# Substitutions on a helical minibinder for a DUF2493 domain-containing protein

Target, a DUF2493 domain-containing protein (possibly one domain of it): MAAGGVSKILACGGREYRDYRRLSSVLDNLCHERGWIVGSPDGLWMPNVTVISGMARGADTLAVDWATDNFCPTLKFYADWDTHGKAAGPIRNQQMIDEGKPDLVVAFPGGRGTADMVRRSRKAGIEVVEILA

Starting design, a 69-residue minibinder: MTKEEAKKEFIIEIKEFIEIIKLMENFIEKMEESGDYKHLERQKKKLEKVKEEMKEFIENFKKKIKELQ

Predicted starting complex, target first:
Amino acid sequence: MAAGGVSKILACGGREYRDYRRLSSVLDNLCHERGWIVGSPDGLWMPNVTVISGMARGADTLAVDWATDNFCPTLKFYADWDTHGKAAGPIRNQQMIDEGKPDLVVAFPGGRGTADMVRRSRKAGIEVVEILA
Amino acid sequence: MTKEEAKKEFIIEIKEFIEIIKLMENFIEKMEESGDYKHLERQKKKLEKVKEEMKEFIENFKKKIKELQ
């Protein structure tokens, strides 16, 4: 029910992704287009979402910066490299789906980790928007 | 537009400003309490800008209501 919850966006992308202005524009536009806002669409408004982040460098960190700059809560998921070694990334990605329960995944340009997140999200039936370079 | 219509629209818009300002203030308070100062200057600047927009909205409403009398 739309009134019962705030939509959740999982943002992912490359560890070298640095384009905050592009990321901010994409997330702003998505929130506005989908009505995930507080205020008036034609007047004063702010994004009204929770941002799910895997807390890697790059896109993950920029998304948290965007959320904080826009007064949006975050749900942060950390890979436990000490416990899981090479499997830590994929495990964290699945945790974001299972525990974060995103309504939308936005994938900025990235590599294998981003591809893993996209694949898992689609398998779970979650809408994915892939942002091209 | 009637005076009563203008007042109803004003009340709706003011409630939206107040809701947004409270949300921003609560978020800033949480950031200060947690020691997360990285964004604080920008957040406070954004809050002040919204407060100024509300002030201008109120002044414009005062002008509009005089014209309707």
């Amino acid at each position: 029910m739309a009134a019962g919850g705030v939509s959740k966006i999982l943002a992912c992308g490359g560890r070298e992704y640095r384009d905050y202005r592009r990321l901010s524009s994409v997330l702003d536009n998505l929130c506005h287009e989908r009505g995930w806002i507080v205020g008036s669409p034609d007047g004063l408004w702010m994004p009204n979402v929770t941002v799910i982040s895997g807390m890697a460098r790059g896109a993950d960190t920029l998304a948290v910066d965007w959320a904080t700059d826009n007064f949006c809560p975050t749900l942060k998921f950390y890979a436990d490299w000490d416990t899981h070694g090479k499997a830590a990334g994929p495990i964290r990605n699945q945790q974001m789906i299972d525990e974060g329960k995103p309504d939308l995944v936005v994938a900025f340009p990235g590599g294998r980790g981003t591809a893993d997140m996209v694949r898992r999200s689609r398998k779970a039936g979650i809408e994915v928007v892939e942002i091209l370079a | 537009m009637t005076k009563e219509e203008a007042k109803k629209e004003f009340i709706i818009e003011i409630k939206e400003f107040i809701e947004i300002i409270k949300l921003m203030e609560n978020f800033i308070e949480k950031m200060e309490e947690s020691g997360d100062y990285k964004h604080l200057e920008r957040q406070k600047k954004k809050l002040e800008k919204v407060k100024e927009e509300m002030k201008e909205f109120i002044e414009n409403f005062k002008k509009k209501i005089k014209e309707l009398q």

Every structure and every outcome below is computed, not measured.

## L23→F

Q: The incumbent, meaning the best design so far, is the starting design. On the binder's helix 1, L23 sits against the target's M46. What happens when the substitution L23→F puts an aromatic ring there?

A: The variant comes out behind in the prediction, and the starting design stays the incumbent. F23 now lies against the target's F71 and no longer touches M46. The bulkier ring probably doesn't fit the space that leucine fills.

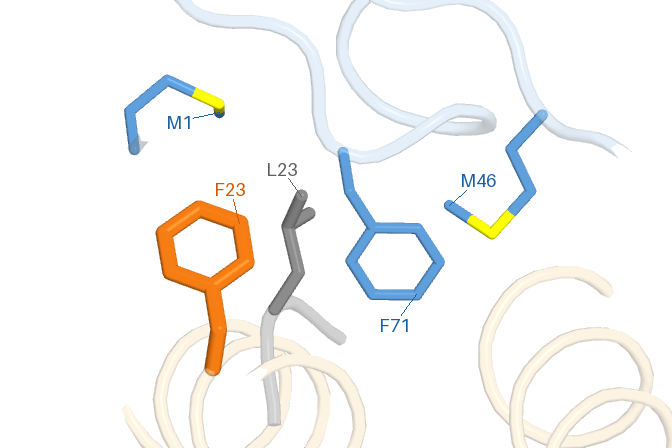
Close-up of L23→F with target residues M1, M46 and F71; the old side chain is gray, the new one orange and the target blue. Only one of the repeated predictions is pictured each time, with dashes for its possible hydrogen bonds; the text goes by what most predictions agree on, which may be fewer bonds.

## M24→R

Q: One position along helix 1, M24 touches both M46 and F71 of the target. The substitution M24→R swaps a flexible nonpolar side chain for a long, charged one. How does the complex respond?

A: The modelled interaction gets much weaker, so the incumbent is unchanged. The prediction doesn't settle on a reliable placement, which leaves no new contacts to read. A likely reason is that a positive charge is costly where methionine meets nonpolar side chains.

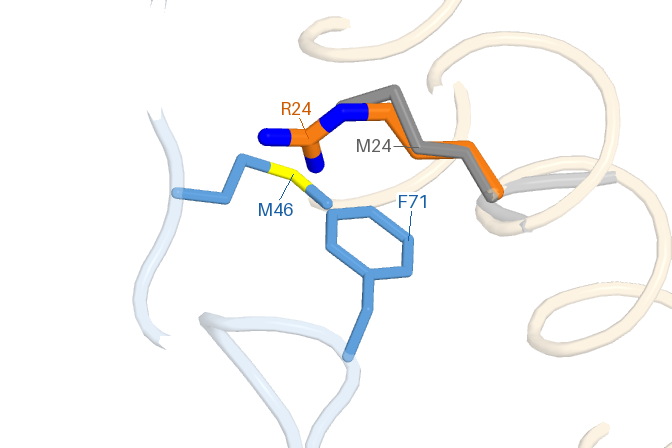
M24→R laid onto the earlier design's pose, near target residues M46 and F71.

## F17→I with M24→W

Q: Two helix 1 residues change together. F17 rests on the target's L44, and M24 on M46 and F71. The substitutions are F17→I, which removes a ring, and M24→W, which adds a larger one. Does the pair help or hurt?

A: This variant is far inferior by the score and is not carried forward. Again the modelled complex is too uncertain to show new contacts. Both side chains change size and shape, which may upset the packing, but the pair can't show which one matters more.

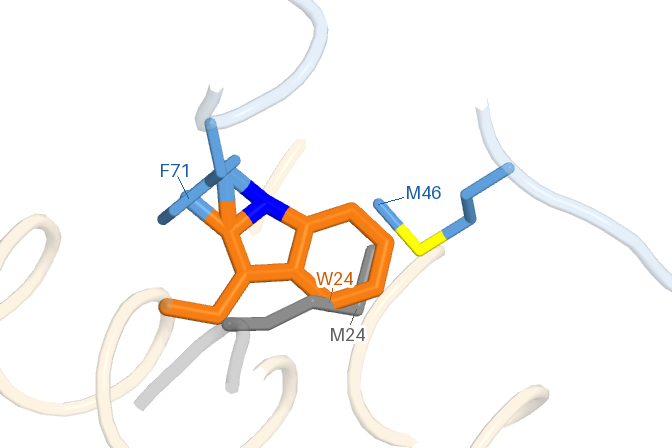
Close-up of M24→W with target residues M46 and F71.

## E16→L with F27→H

Q: E16 touches the target's G39 and hydrogen-bonds to S40. Further along helix 1, F27 packs against T68, F71 and C72. What do E16→L and F27→H do together?

A: They are predicted to destabilize the complex strongly, and the incumbent holds. No dependable pose emerges. Leucine can't make the hydrogen bond to S40, and histidine is more polar than phenylalanine; either change could contribute, and the variant doesn't separate them.

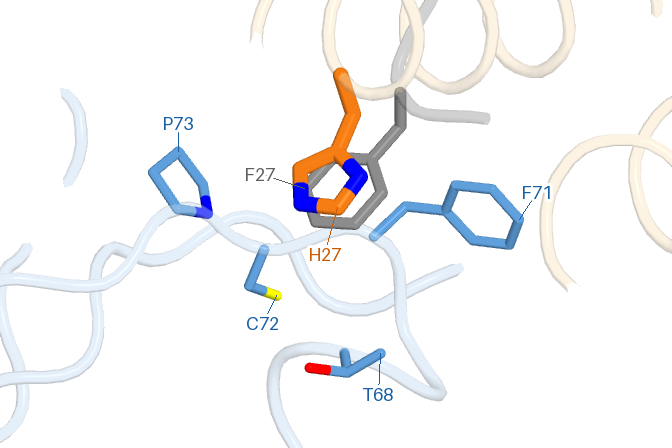
Close-up of F27→H with target residues T68, F71, C72 and P73.

## M24→I with F27→V

Q: Here both substitutions keep the side chains nonpolar. M24, against M46 and F71, becomes isoleucine; F27, against T68, F71 and C72, becomes valine. Is being nonpolar enough?

A: Not in this pairing: computed binding goes down by a large margin, and the starting design remains the incumbent. The binder's placement is once more unreliable. Both replacements are branched close to the backbone, and valine is also much smaller than phenylalanine, so lost reach is a plausible cause.

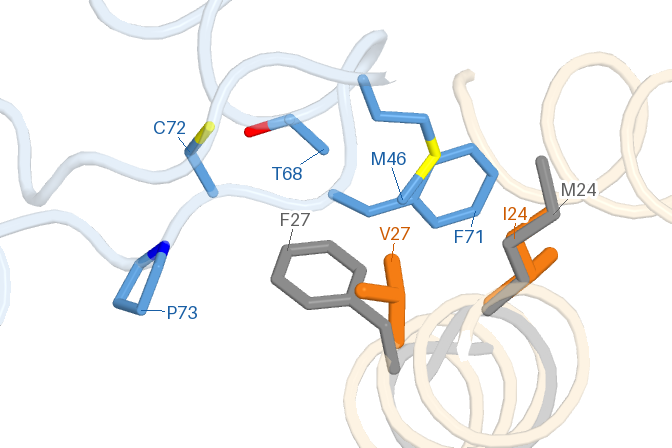
M24→I and F27→V laid onto the earlier design's pose, near target residues M46, T68, F71, C72 and P73.

## K46→H with E53→K

Q: Attention moves to helix 2. The side chain of K46 hydrogen-bonds to the backbone of the target's D69 and also lies on F71, while E53 only grazes L44. How do K46→H and E53→K fare?

A: The variant ranks behind the incumbent, which stays in place. H46 keeps its contact with F71 but loses the hydrogen bond at D69, and K53 has no lasting contact with the target. Histidine is shorter than lysine and may not reach as far, though the share due to E53→K is unknown.

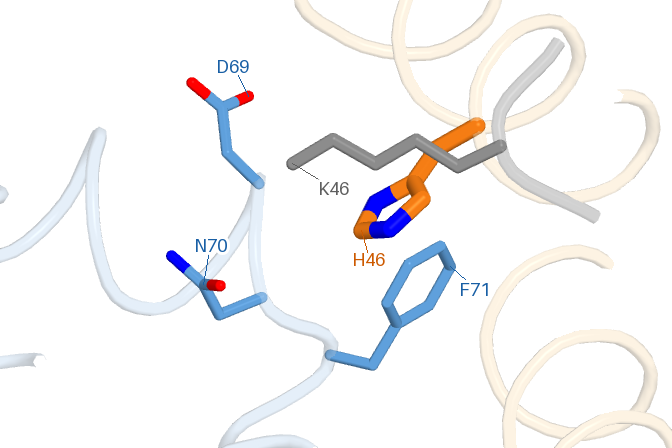
Close-up of K46→H with target residues D69, N70 and F71.

## E13→L

Q: Near the start of the interface on helix 1, E13 makes only marginal contact with the target's S40. What does the single substitution E13→L change?

A: It comes out ahead in the prediction, and this variant becomes the incumbent. L13 packs against L44, a match of two nonpolar side chains that probably helps. Nearby, the side chains of E16 and E19 gain hydrogen bonds to the backbone of L44 and G39 respectively, and I20 picks up W45 while letting go of V38.

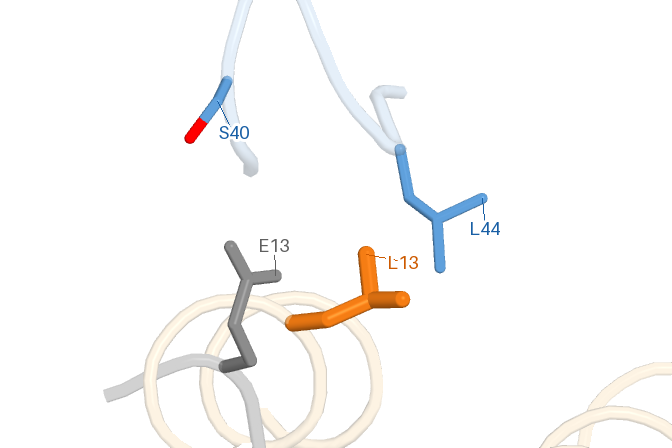
Close-up of E13→L with target residues S40 and L44.

## F17→L with F27→R

Q: On the L13 incumbent, F17 still touches L44 and F27 touches F71 and C72. The substitutions F17→L and F27→R replace both rings. Can new polar contacts compensate?

A: The modelled interaction is much weaker, so the L13 design stays. R27 does form hydrogen bonds, to N48 and to the backbone of F71, and it touches F71 and P73. L17, however, barely reaches L44, and L23 loses F71. It seems the added hydrogen bonds don't repay the lost nonpolar contact, although the two substitutions can't be judged separately.

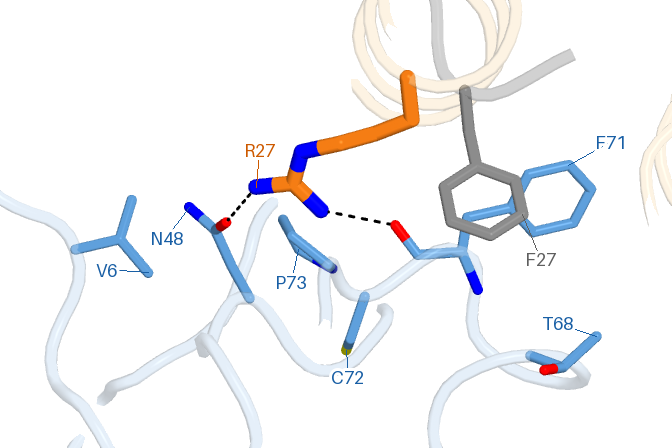
Close-up of F27→R with target residues V6, N48, T68, F71, C72 and P73.

## L13→E with F17→Y

Q: L13 and F17 both pack on the target's L44. One substitution, L13→E, restores the original glutamate; the other, F17→Y, adds a hydroxyl group to the ring. Where does the pair land?

A: It lands level with the incumbent, which is kept. E13 has no stable contact with the target, while Y17 still packs on L44. Tyrosine keeps the aromatic ring, which may be why that contact survives. Whether it offsets a cost from E13 can't be told from the pair.

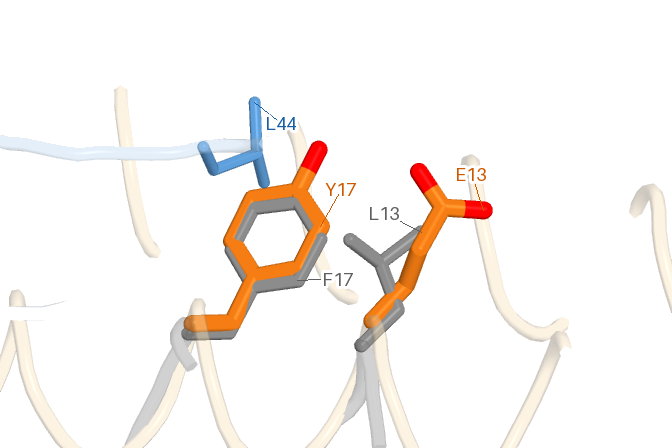
Close-up of L13→E and F17→Y with target residue L44.

## F27→L

Q: F27 is now changed alone. It lies against F71 and C72 of the target, and F27→L keeps the position nonpolar but removes the ring. Is the ring needed?

A: The prediction favors keeping it: the variant falls far behind, and the L13 design remains the incumbent. No trustworthy pose is available to show what L27 touches. Leucine is smaller and lacks an aromatic face to set against F71, which is a reasonable explanation.

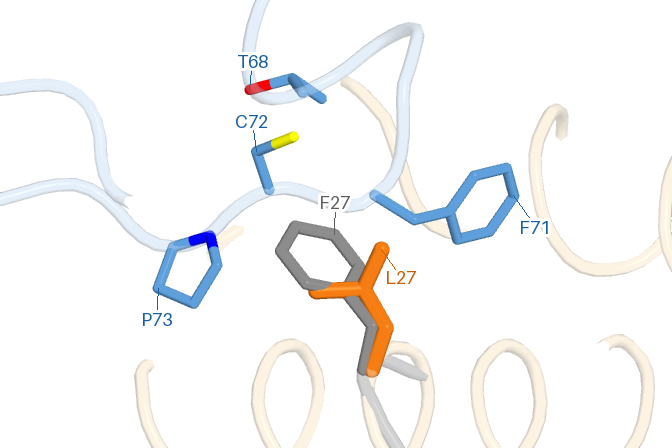
F27→L laid onto the earlier design's pose, near target residues T68, F71, C72 and P73.

## L13→R with E16→K

Q: Both substitutions bring positive charge to helix 1. L13 packs on L44. E16 touches G39 and S40, with side-chain hydrogen bonds to S40 and to the backbone of L44. What do L13→R and E16→K do together?

A: The pair is predicted to stabilize the complex, and this variant becomes the new incumbent. R13 forms a salt bridge with the target's D42 and a hydrogen bond to S40. K16 keeps only the G39 contact. I20 gains V38 and G39, V50 gains L44, and E19 loses its hydrogen bond to G39. Opposite charges at R13 and D42 offer a likely reason, but the two substitutions share the credit.

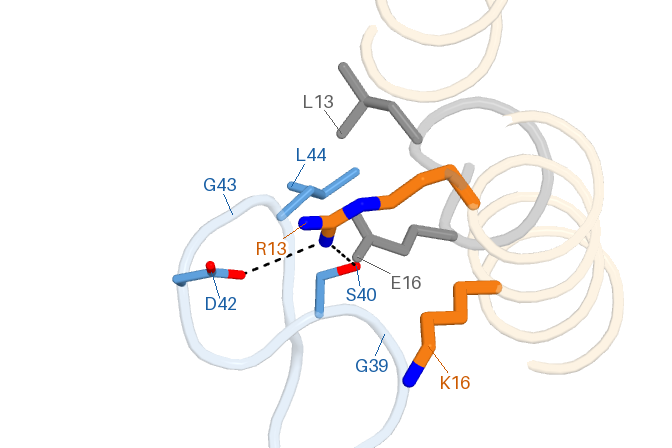
Close-up of L13→R and E16→K with target residues G39, S40, D42, G43 and L44.

## R42→V

Q: On helix 2 of the R13/K16 incumbent, R42 forms a salt bridge with the target's D69. What follows from R42→V, which removes the charge?

A: The variant is inferior by the score, and the incumbent stays. V42 still packs on D69, and H39 gains a hydrogen bond to that same residue, yet neither appears to make up for the missing salt bridge. An uncharged side chain is probably a poor partner for an aspartate.

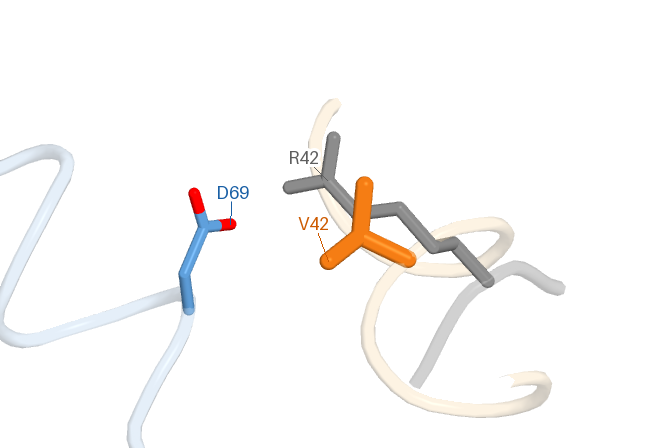
Close-up of R42→V with target residue D69.

## M24→R on the R13/K16 design

Q: The same substitution as before is now made in a different background. M24 still touches M46 and F71. Does M24→R behave differently here?

A: No. Computed binding drops sharply again, with no credible pose, and the incumbent is retained. The changes at 13 and 16 don't make this site tolerant of arginine, which fits the idea that a charge is unwelcome beside M46 and F71.

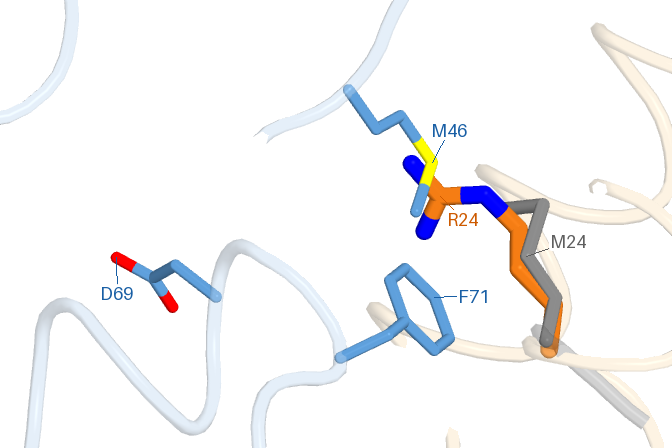
M24→R laid onto the earlier design's pose, near target residues M46, D69 and F71.

## M24→V

Q: If charge is removed from the question, does a smaller nonpolar side chain serve? M24→V tests this alone, against the same M46 and F71.

A: The complex is predicted to be strongly destabilized, and the incumbent is unchanged. The model gives no firm placement for V24. Valine is shorter than methionine, so it probably fills the space between helix and target less well.

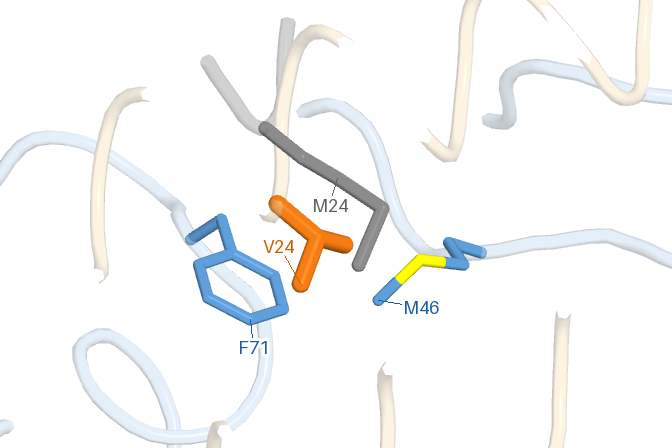
Close-up of M24→V with target residues M46 and F71.

## K7→R

Q: K7, early in helix 1, has no lasting contact with the target. What does K7→R, which keeps the positive charge, change?

A: Almost nothing: the variant scores about level, and the incumbent is kept. R7 doesn't contact the target either. K46 gains a salt bridge with D69 in this model, without a visible benefit. A like-for-like charge away from the interface would be expected to matter little.

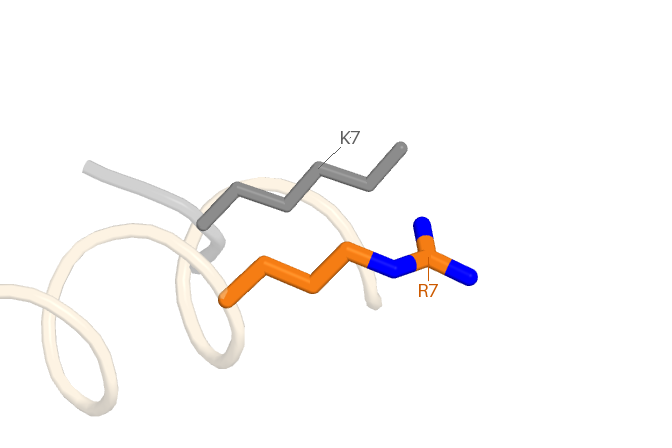
Close-up of K7→R, with no target residue close enough to be drawn.

## R42→V with E53→N

Q: R42→V returns, now joined by E53→N. R42 holds its salt bridge with D69, and E53 just brushes L44. How does the pair compare?

A: It is far behind the incumbent, which stays. V42 and N53 both lack steady contact with the target. Losing the charge pairing with D69 is again a likely part of the cause. The drop is larger than for R42→V alone, but E53 touches so little that the contacts don't explain the difference.

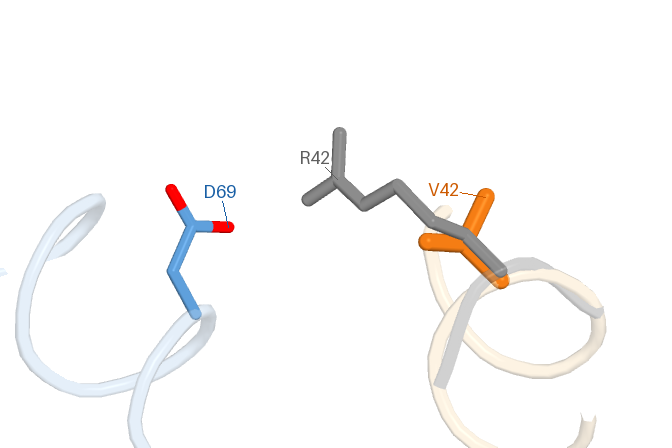
Close-up of R42→V with target residue D69.

## The overall best

The best design is the starting sequence with E13→R and E16→K, predicted to be far better than the start.

Final design: MTKEEAKKEFIIRIKKFIEIIKLMENFIEKMEESGDYKHLERQKKKLEKVKEEMKEFIENFKKKIKELQ

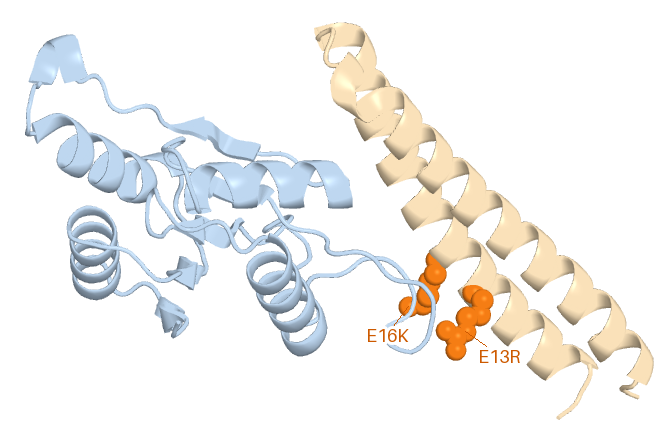
The whole final complex, with the target in pale blue, the binder in pale orange and the side chains that differ from the start as orange spheres.

## What this target wants from a binder

The predictions favor a nonpolar stripe along helix 1, flanked by positive charges. At 24, keep methionine against M46 and F71: arginine and valine each fail alone, and tryptophan and isoleucine fail in pairs. At 27, keep phenylalanine against F71 and C72. Leucine alone costs a great deal, and valine, histidine and arginine all sit in poor pairs. At 23, leucine is preferred to phenylalanine.

Position 17 should stay nonpolar or aromatic against L44, but its changes always came with others, so its exact preference is open.

Near the target's acidic residues, positive side chains suit best. R42 pairs with D69, and losing it hurts. R13 pairs with D42, in a gain shared with K16; leucine at 13 also beats the original glutamate. K46 looks worth keeping for its hydrogen bond at D69, though its only test also changed E53.

Avoid charge at 24, avoid shrinking 24 or 27, and don't expect new hydrogen bonds at 27 to replace its ring.